# Mutational analysis of a minibinder against a type III secretion chaperone

The target was a CesD/SycD/LcrH family chaperone from a type III secretion system of Enterobacterales. Its site was largely helical, combining the N-terminal region with helices further along the chain and presenting aromatic, aliphatic and charged side chains.

Target sequence: MIAPDDIGQLRAFFASGGALYMLNDTSREEMDTLWRYACQLLQQDDAAGARNLLQLLVYNDGWNSDFLLTLGVACQRMKAHEEALFYLAQAARILVVDPRPSWLMAQSAMAMARWDSVSELLTSTLTLAAEQPAYRELVATARKQLLRCQRQLSEGENG

Starting minibinder, 90 residues: KISLALLLILLKFYELMPKAFRKYIKESGFKVKKFEDYDERKEKALENRKKVKKIFRKIKDDAKNKDGNEDDFKKFYEFIIYLIISARFP

The predicted pose of the binder on its target:
Amino acid sequence: MIAPDDIGQLRAFFASGGALYMLNDTSREEMDTLWRYACQLLQQDDAAGARNLLQLLVYNDGWNSDFLLTLGVACQRMKAHEEALFYLAQAARILVVDPRPSWLMAQSAMAMARWDSVSELLTSTLTLAAEQPAYRELVATARKQLLRCQRQLSEGENG
Amino acid sequence: KISLALLLILLKFYELMPKAFRKYIKESGFKVKKFEDYDERKEKALENRKKVKKIFRKIKDDAKNKDGNEDDFKKFYEFIIYLIISARFP
């Protein structure tokens, strides 16, 4: 017989870092294989197929940054920018020193013409990427995008 | 073709996403801190998984045994998905 406490314990498990794959005996290797296939679907311009598969992966492991980042990108290709921002924000919580989530979020915010958010996201991107040689090109791109963003904010004030 | 159930889930996500996005940005302050308790939370979840797995199987078996109907088993997984989604948006 199912007790109310049973459902509460299951909810608490998912809220505190637990994931469905821990309960289903699904192997991490099987999920990684499916993730690589989802990446192939994106390369083949099948963003809808990739998104469907990635949603299943995220349901099985909602704390996996690779699944979250890739799902965010798939959503961006489908122009589902609010959905993309949600998954990318969750990735940013896990990848706290990585400039990629905030930079990707800025791309969606730009597509939505939310220039205040773009400014905040690109500033965070530059802070996170600072003094990391691996991100030299990202920094250059983000600076150009921030200048464009500043023009947009100024044009709104002058219009 | 998107089923009605998936559409309702997507509509729920769209209803919540702008609020969650603004909350995350405001709380992070764009000073990204490590999610330093993530590894600890994951380890605690793994330690507790045997107990929770028994609860999960109990609920799954009860759904199966109650009617023996595949529709009820399908409803069980839809309920689990709802729990996972709702746990992400407290």

All structures, and all gains, losses and ties in binding, were computed rather than measured. Each variant was compared with its parent sequence, the best design up to that point.

## A45M and K58F

With A45M and K58F, the binder was predicted to bind the target worse. In binder helix 2, A45 had rested against target F13, while K58 had formed a salt bridge with target D6 and a hydrogen bond to the M1 backbone. The variant could not be placed reliably on the target, so its contacts offered no explanation. It was discarded.

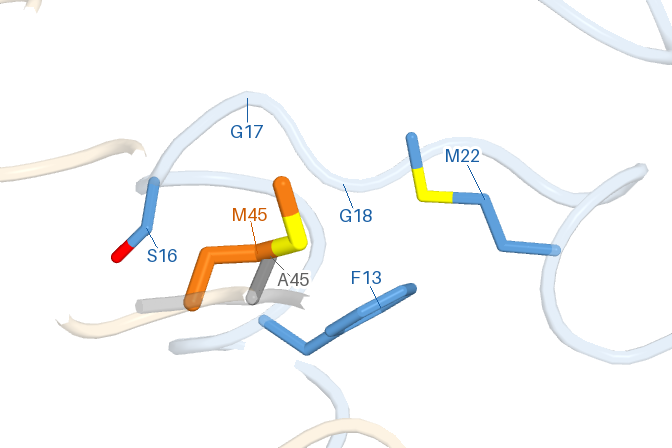
A45M, with the old side chain in gray, the new one in orange, and target F13, S16, G17, G18 and M22 in blue. These views use one predicted model apiece and draw its polar contacts as dashes; the text goes by what most predictions agree on, which may be fewer bonds.

## I59P

Given I59P, the binder was expected to bind less well. Proline preserved the contact with target I2, but binder K58 lost both polar links and D62 parted from target I2. Proline lacks a backbone amide hydrogen and may have disturbed this stretch of helix 2. The parent sequence was retained.

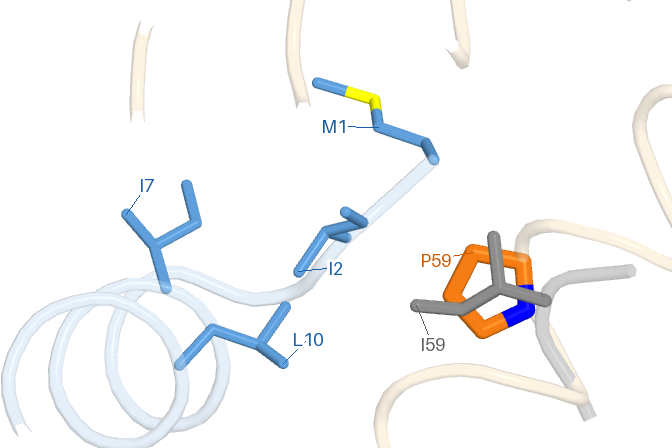
I59P beside target M1, I2, I7 and L10.

## F56V and I80M

This variant's predicted affinity sank below that of the parent sequence. Binder F56 had lain against target L20 and L23, whereas valine only grazed L10 and L23. In helix 3, M80 made firmer contact with target F14 than isoleucine had. Lost hydrophobic bulk at position 56 was a plausible but unisolated cause, and neither mutation was kept.

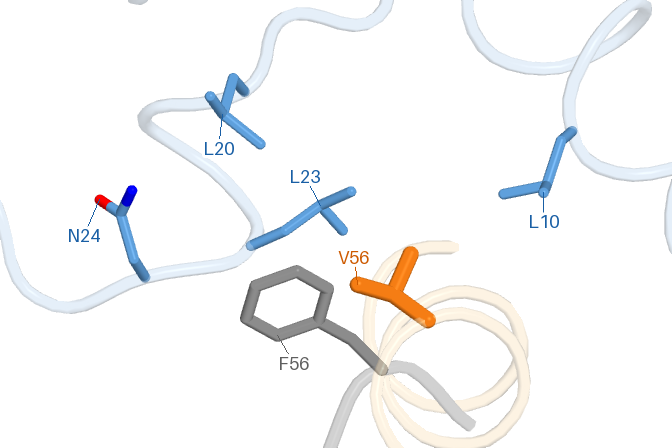
F56V with target L10, L20, L23 and N24.

## V32S

With V32S, the binder was predicted to bind about equally well. This loop valine had only brushed target A92, and serine stayed similarly loose near A89, A92 and R93, suggesting that there was little hydrophobic contact to lose. The parent sequence stayed unchanged.

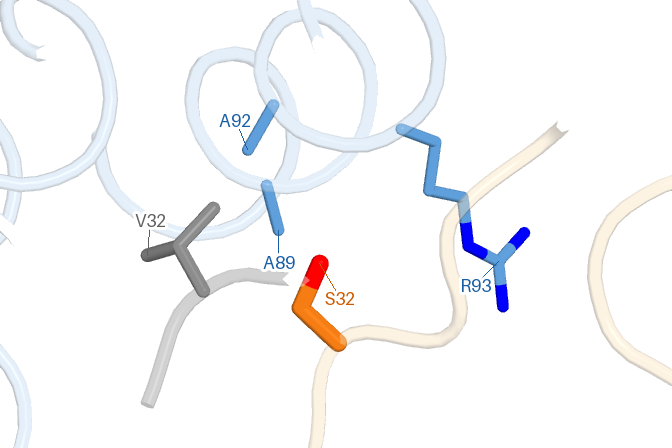
V32S near target A89, A92 and R93, with the old binder superimposed on the new pose.

## Y38S and K58R

Given Y38S and K58R, the binder was expected to bind more weakly. Binder Y38 had pressed against target W63 and hydrogen-bonded to its backbone, but serine made no lasting contact. R58 preserved the salt bridge to target D6 without the hydrogen bond to M1, and the pose shifted. Serine was probably too short to replace tyrosine, although either mutation could have contributed. Both were dropped.

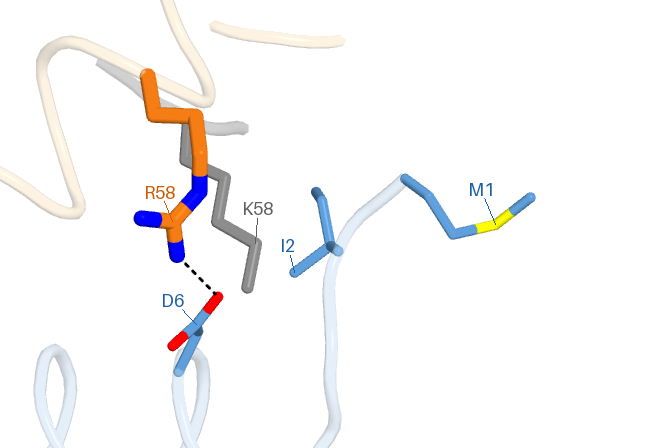
K58R alongside target M1, I2 and D6.

## K34V and D62G

The computed affinity of this variant stayed roughly level with the parent sequence. Valine met target V96 as the loop lysine had, while glycine gave up the contact between binder D62 and target I2. That contact appeared dispensable, though a new salt bridge from binder K31 to target E120 may have compensated. The pair was not carried forward.

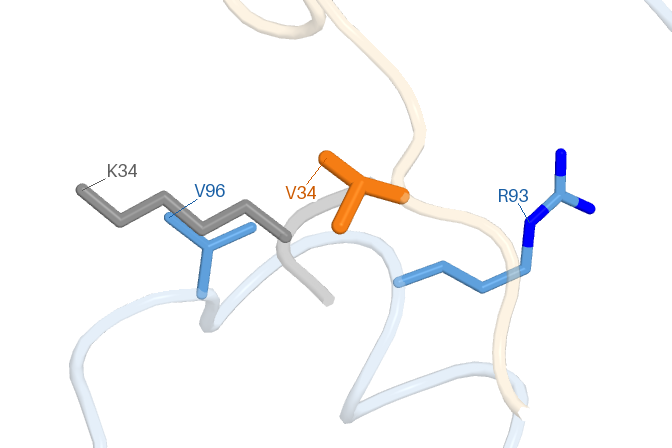
K34V near target R93 and V96, with the old binder overlaid on the new pose.

## A45V and I80F

With A45V and I80F, the binder was predicted to bind worse. V45 reached beyond target F13 to S16, G17, G18 and M22, and binder F80 settled against target L10 and F14. However, binder K58 lost its hydrogen bond to target M1, and binder F79 lost target I7. The added bulk may have displaced neighbouring contacts, and the variant was set aside.

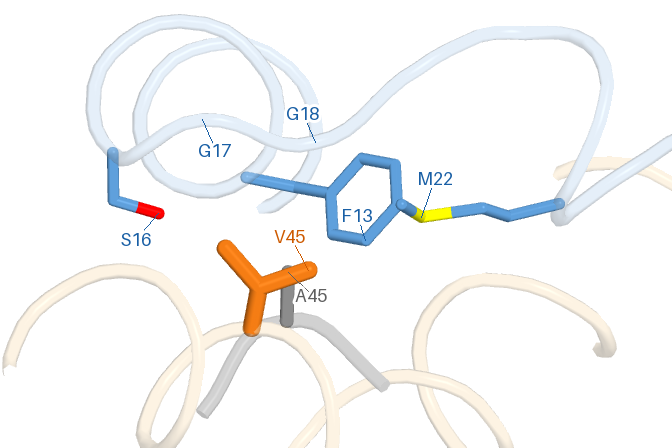
A45V among target F13, S16, G17, G18 and M22.

## I9F

Given I9F, the binder was expected to bind much as before. Both isoleucine and phenylalanine at this helix 1 position only skimmed target Y59, so the ring apparently added no useful packing. Isoleucine was retained.

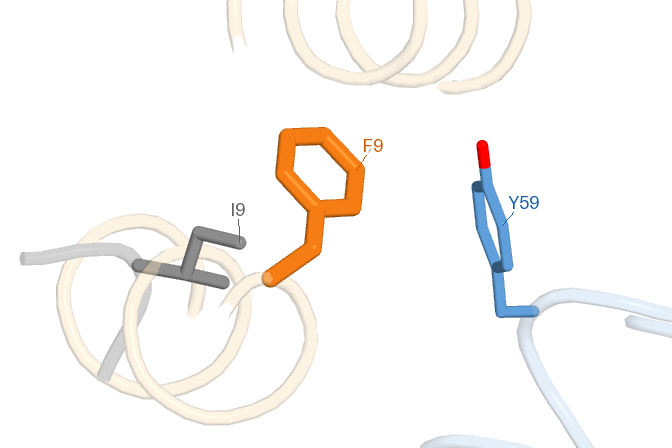
I9F beside target Y59, with the old binder superimposed on the new pose.

## Y24G

The Y24G variant's predicted affinity remained about level with the parent sequence. Glycine removed the contact between this helix 1 tyrosine and target A89, which suggested that it contributed little. The mutation was not adopted.

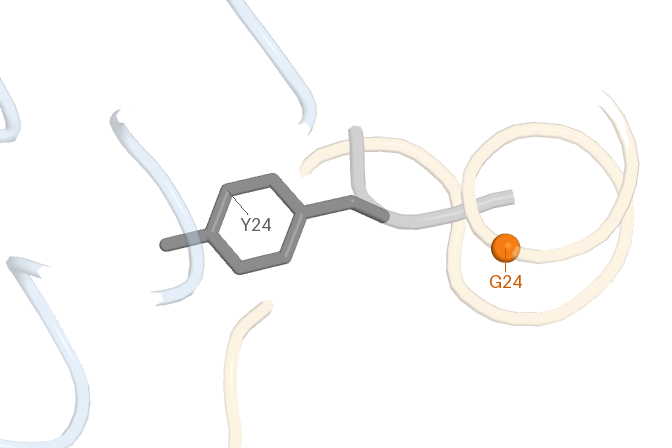
Y24G, with the old binder overlaid on the new pose and no target residue near enough to draw.

## R88V

With R88V, the binder was predicted to bind better. Arginine at the end of helix 3 had contacted target G62. Valine added target F14 and W63, and its backbone formed hydrogen bonds with target Q90 and R93. A compact, uncharged side chain probably suited these aromatic neighbours and let the backbone approach. This variant became the parent sequence.

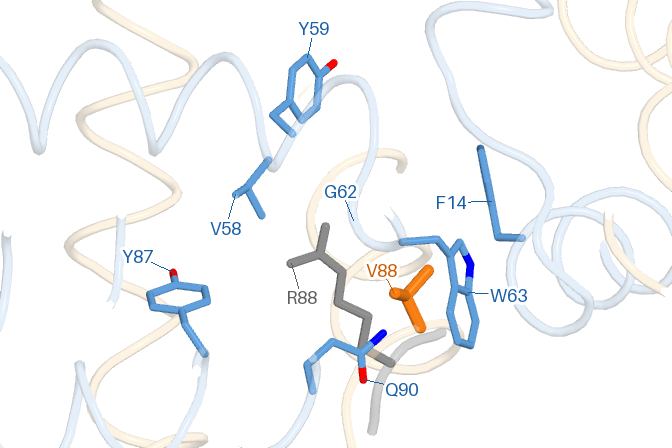
R88V amid target F14, V58, Y59, G62, W63, Y87 and Q90.

## K53Y and F89E

Given K53Y and F89E, the binder was expected to bind far worse. Binder F89 had nestled among target V58, L68, F86, Y87 and Q90, whereas glutamate made only glancing contact with R93. Tyrosine at position 53 still met target L23 but forfeited the salt bridge to D25. A carboxylate was probably unsuited to the largely hydrophobic pocket, although the two losses were not separated. Both mutations were rejected.

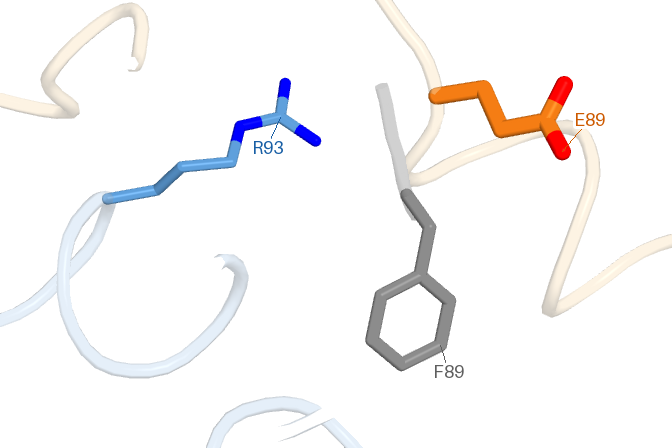
F89E near target R93, with the old binder superimposed on the new pose.

## F21A and K42R

This variant's computed affinity rose above that of the parent sequence. R42 kept the lysine's salt bridge to target D61, exchanged contact with M22 for G17 and W63, and hydrogen-bonded to the G17 backbone, despite lying near the like-charged target R28. Binder A21 retained target E82 and F86 but lost E83 and Y87. Arginine's greater hydrogen-bonding capacity may have helped, but neither mutation was tested alone. Both were carried forward.

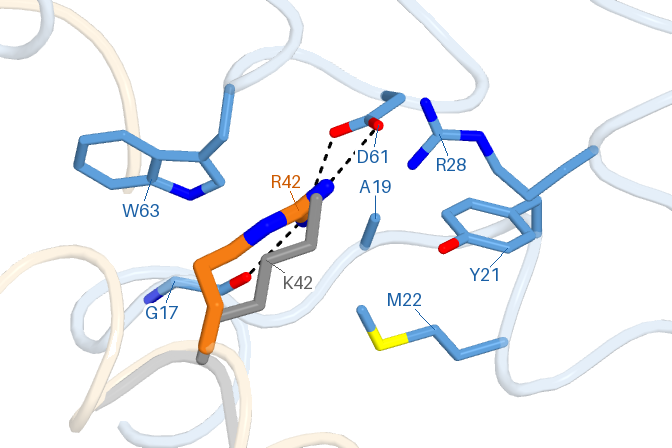
K42R with neighbours including target G17, M22, R28, D61 and W63.

## V52F

With V52F, the binder was predicted to bind more tightly. Valine in helix 2 had touched target F13 and L23, while phenylalanine lay against Q9 and F13. Binder R41 also gained target S16, and binder A45 gained target M22. The broad ring plausibly covered the target's N-terminal helix better, and it joined the parent sequence.

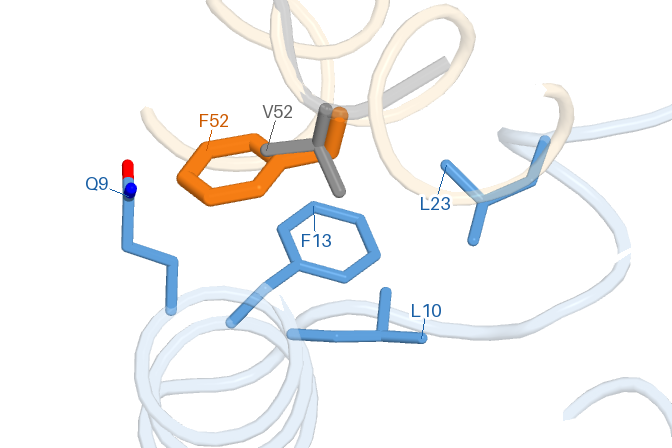
V52F beside target Q9, L10, F13 and L23.

## P18Q and F30L

Given P18Q and F30L, the binder was expected to bind better. Q18 engaged target E83, which proline had scarcely reached, and binder Y14 switched its hydrogen bond from target N52 to R51. In the binder's loop, L30 kept target L85 and S117 but relinquished A109, R114 and L121. Removing proline may have regularised helix 1, though the gain could be assigned only to the pair. Both were kept.

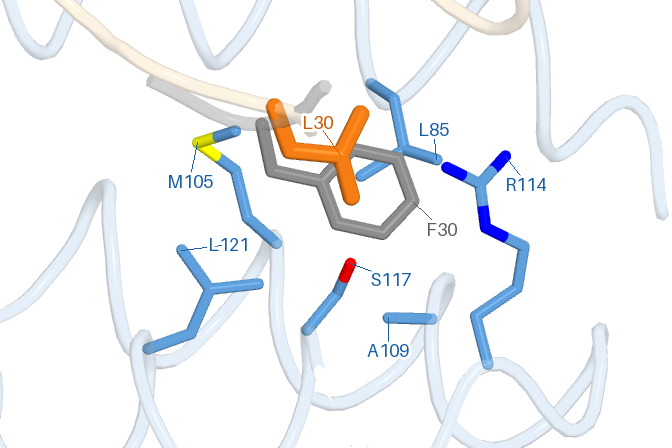
F30L with target L85, M105, A109, R114, S117 and L121.

## F56Y and A87D

The predicted affinity of this variant stayed close to that of the parent sequence. Y56 preserved the ring's contacts with target L20 and L23. Binder D87 remained against target R11, F14 and A15 and added a salt bridge to R11, whose benefit may have been offset by the cost of partly burying a charge. Neither mutation was retained.

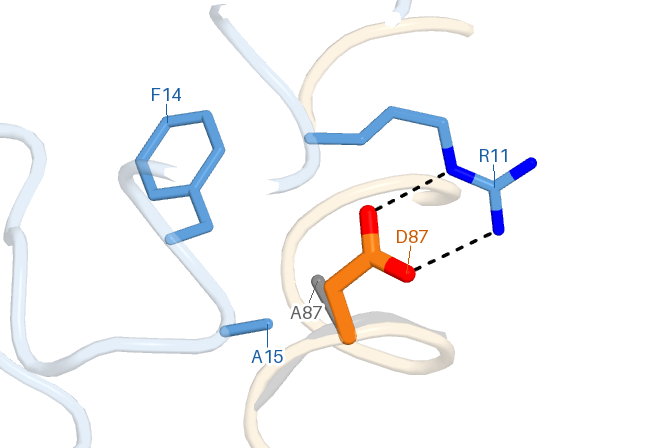
A87D alongside target R11, F14 and A15.

## The design combining P18Q, F21A, F30L, K42R, V52F and R88V

The best design carried these six mutations and was predicted to bind far better than the starting minibinder, with a confidently modelled interface.

Final sequence: KISLALLLILLKFYELMQKAARKYIKESGLKVKKFEDYDERREKALENRKKFKKIFRKIKDDAKNKDGNEDDFKKFYEFIIYLIISAVFP

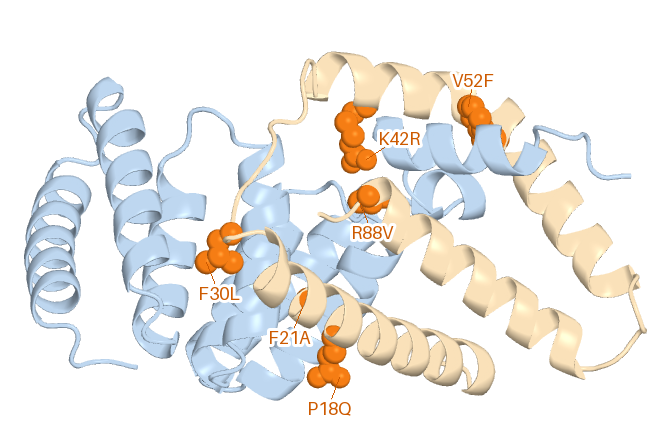
The final complex, with the target in pale blue, the binder in pale orange and side chains that differ from the start as orange spheres.

Overall, the predictions favored a compact hydrophobic residue at binder position 88, against target F14 and W63, and an aromatic ring at 52, against target F13. Paired mutations gave less direct support for phenylalanine at 89 in the pocket around target V58 and F86, tyrosine at 38 beside target W63, and either of those residues at 56 over target L20 and L23. The favored designs also placed arginine at 42 and lysines at 53 and 58 opposite target D61, D25 and D6, respectively, with glutamine at 18, alanine at 21 and leucine at 30.

Binder positions 9, 24, 32, 34, 62 and 87 tolerated the mutations tried. The predictions disfavored proline at 59, as well as variants that shortened 38 or 56, enlarged 45, altered 80, or combined a charge at 89 with loss of the salt bridge at 53. Several weaker variants lost the hydrogen bond from binder position 58 to target M1, suggesting that extra packing should not come at the expense of this link.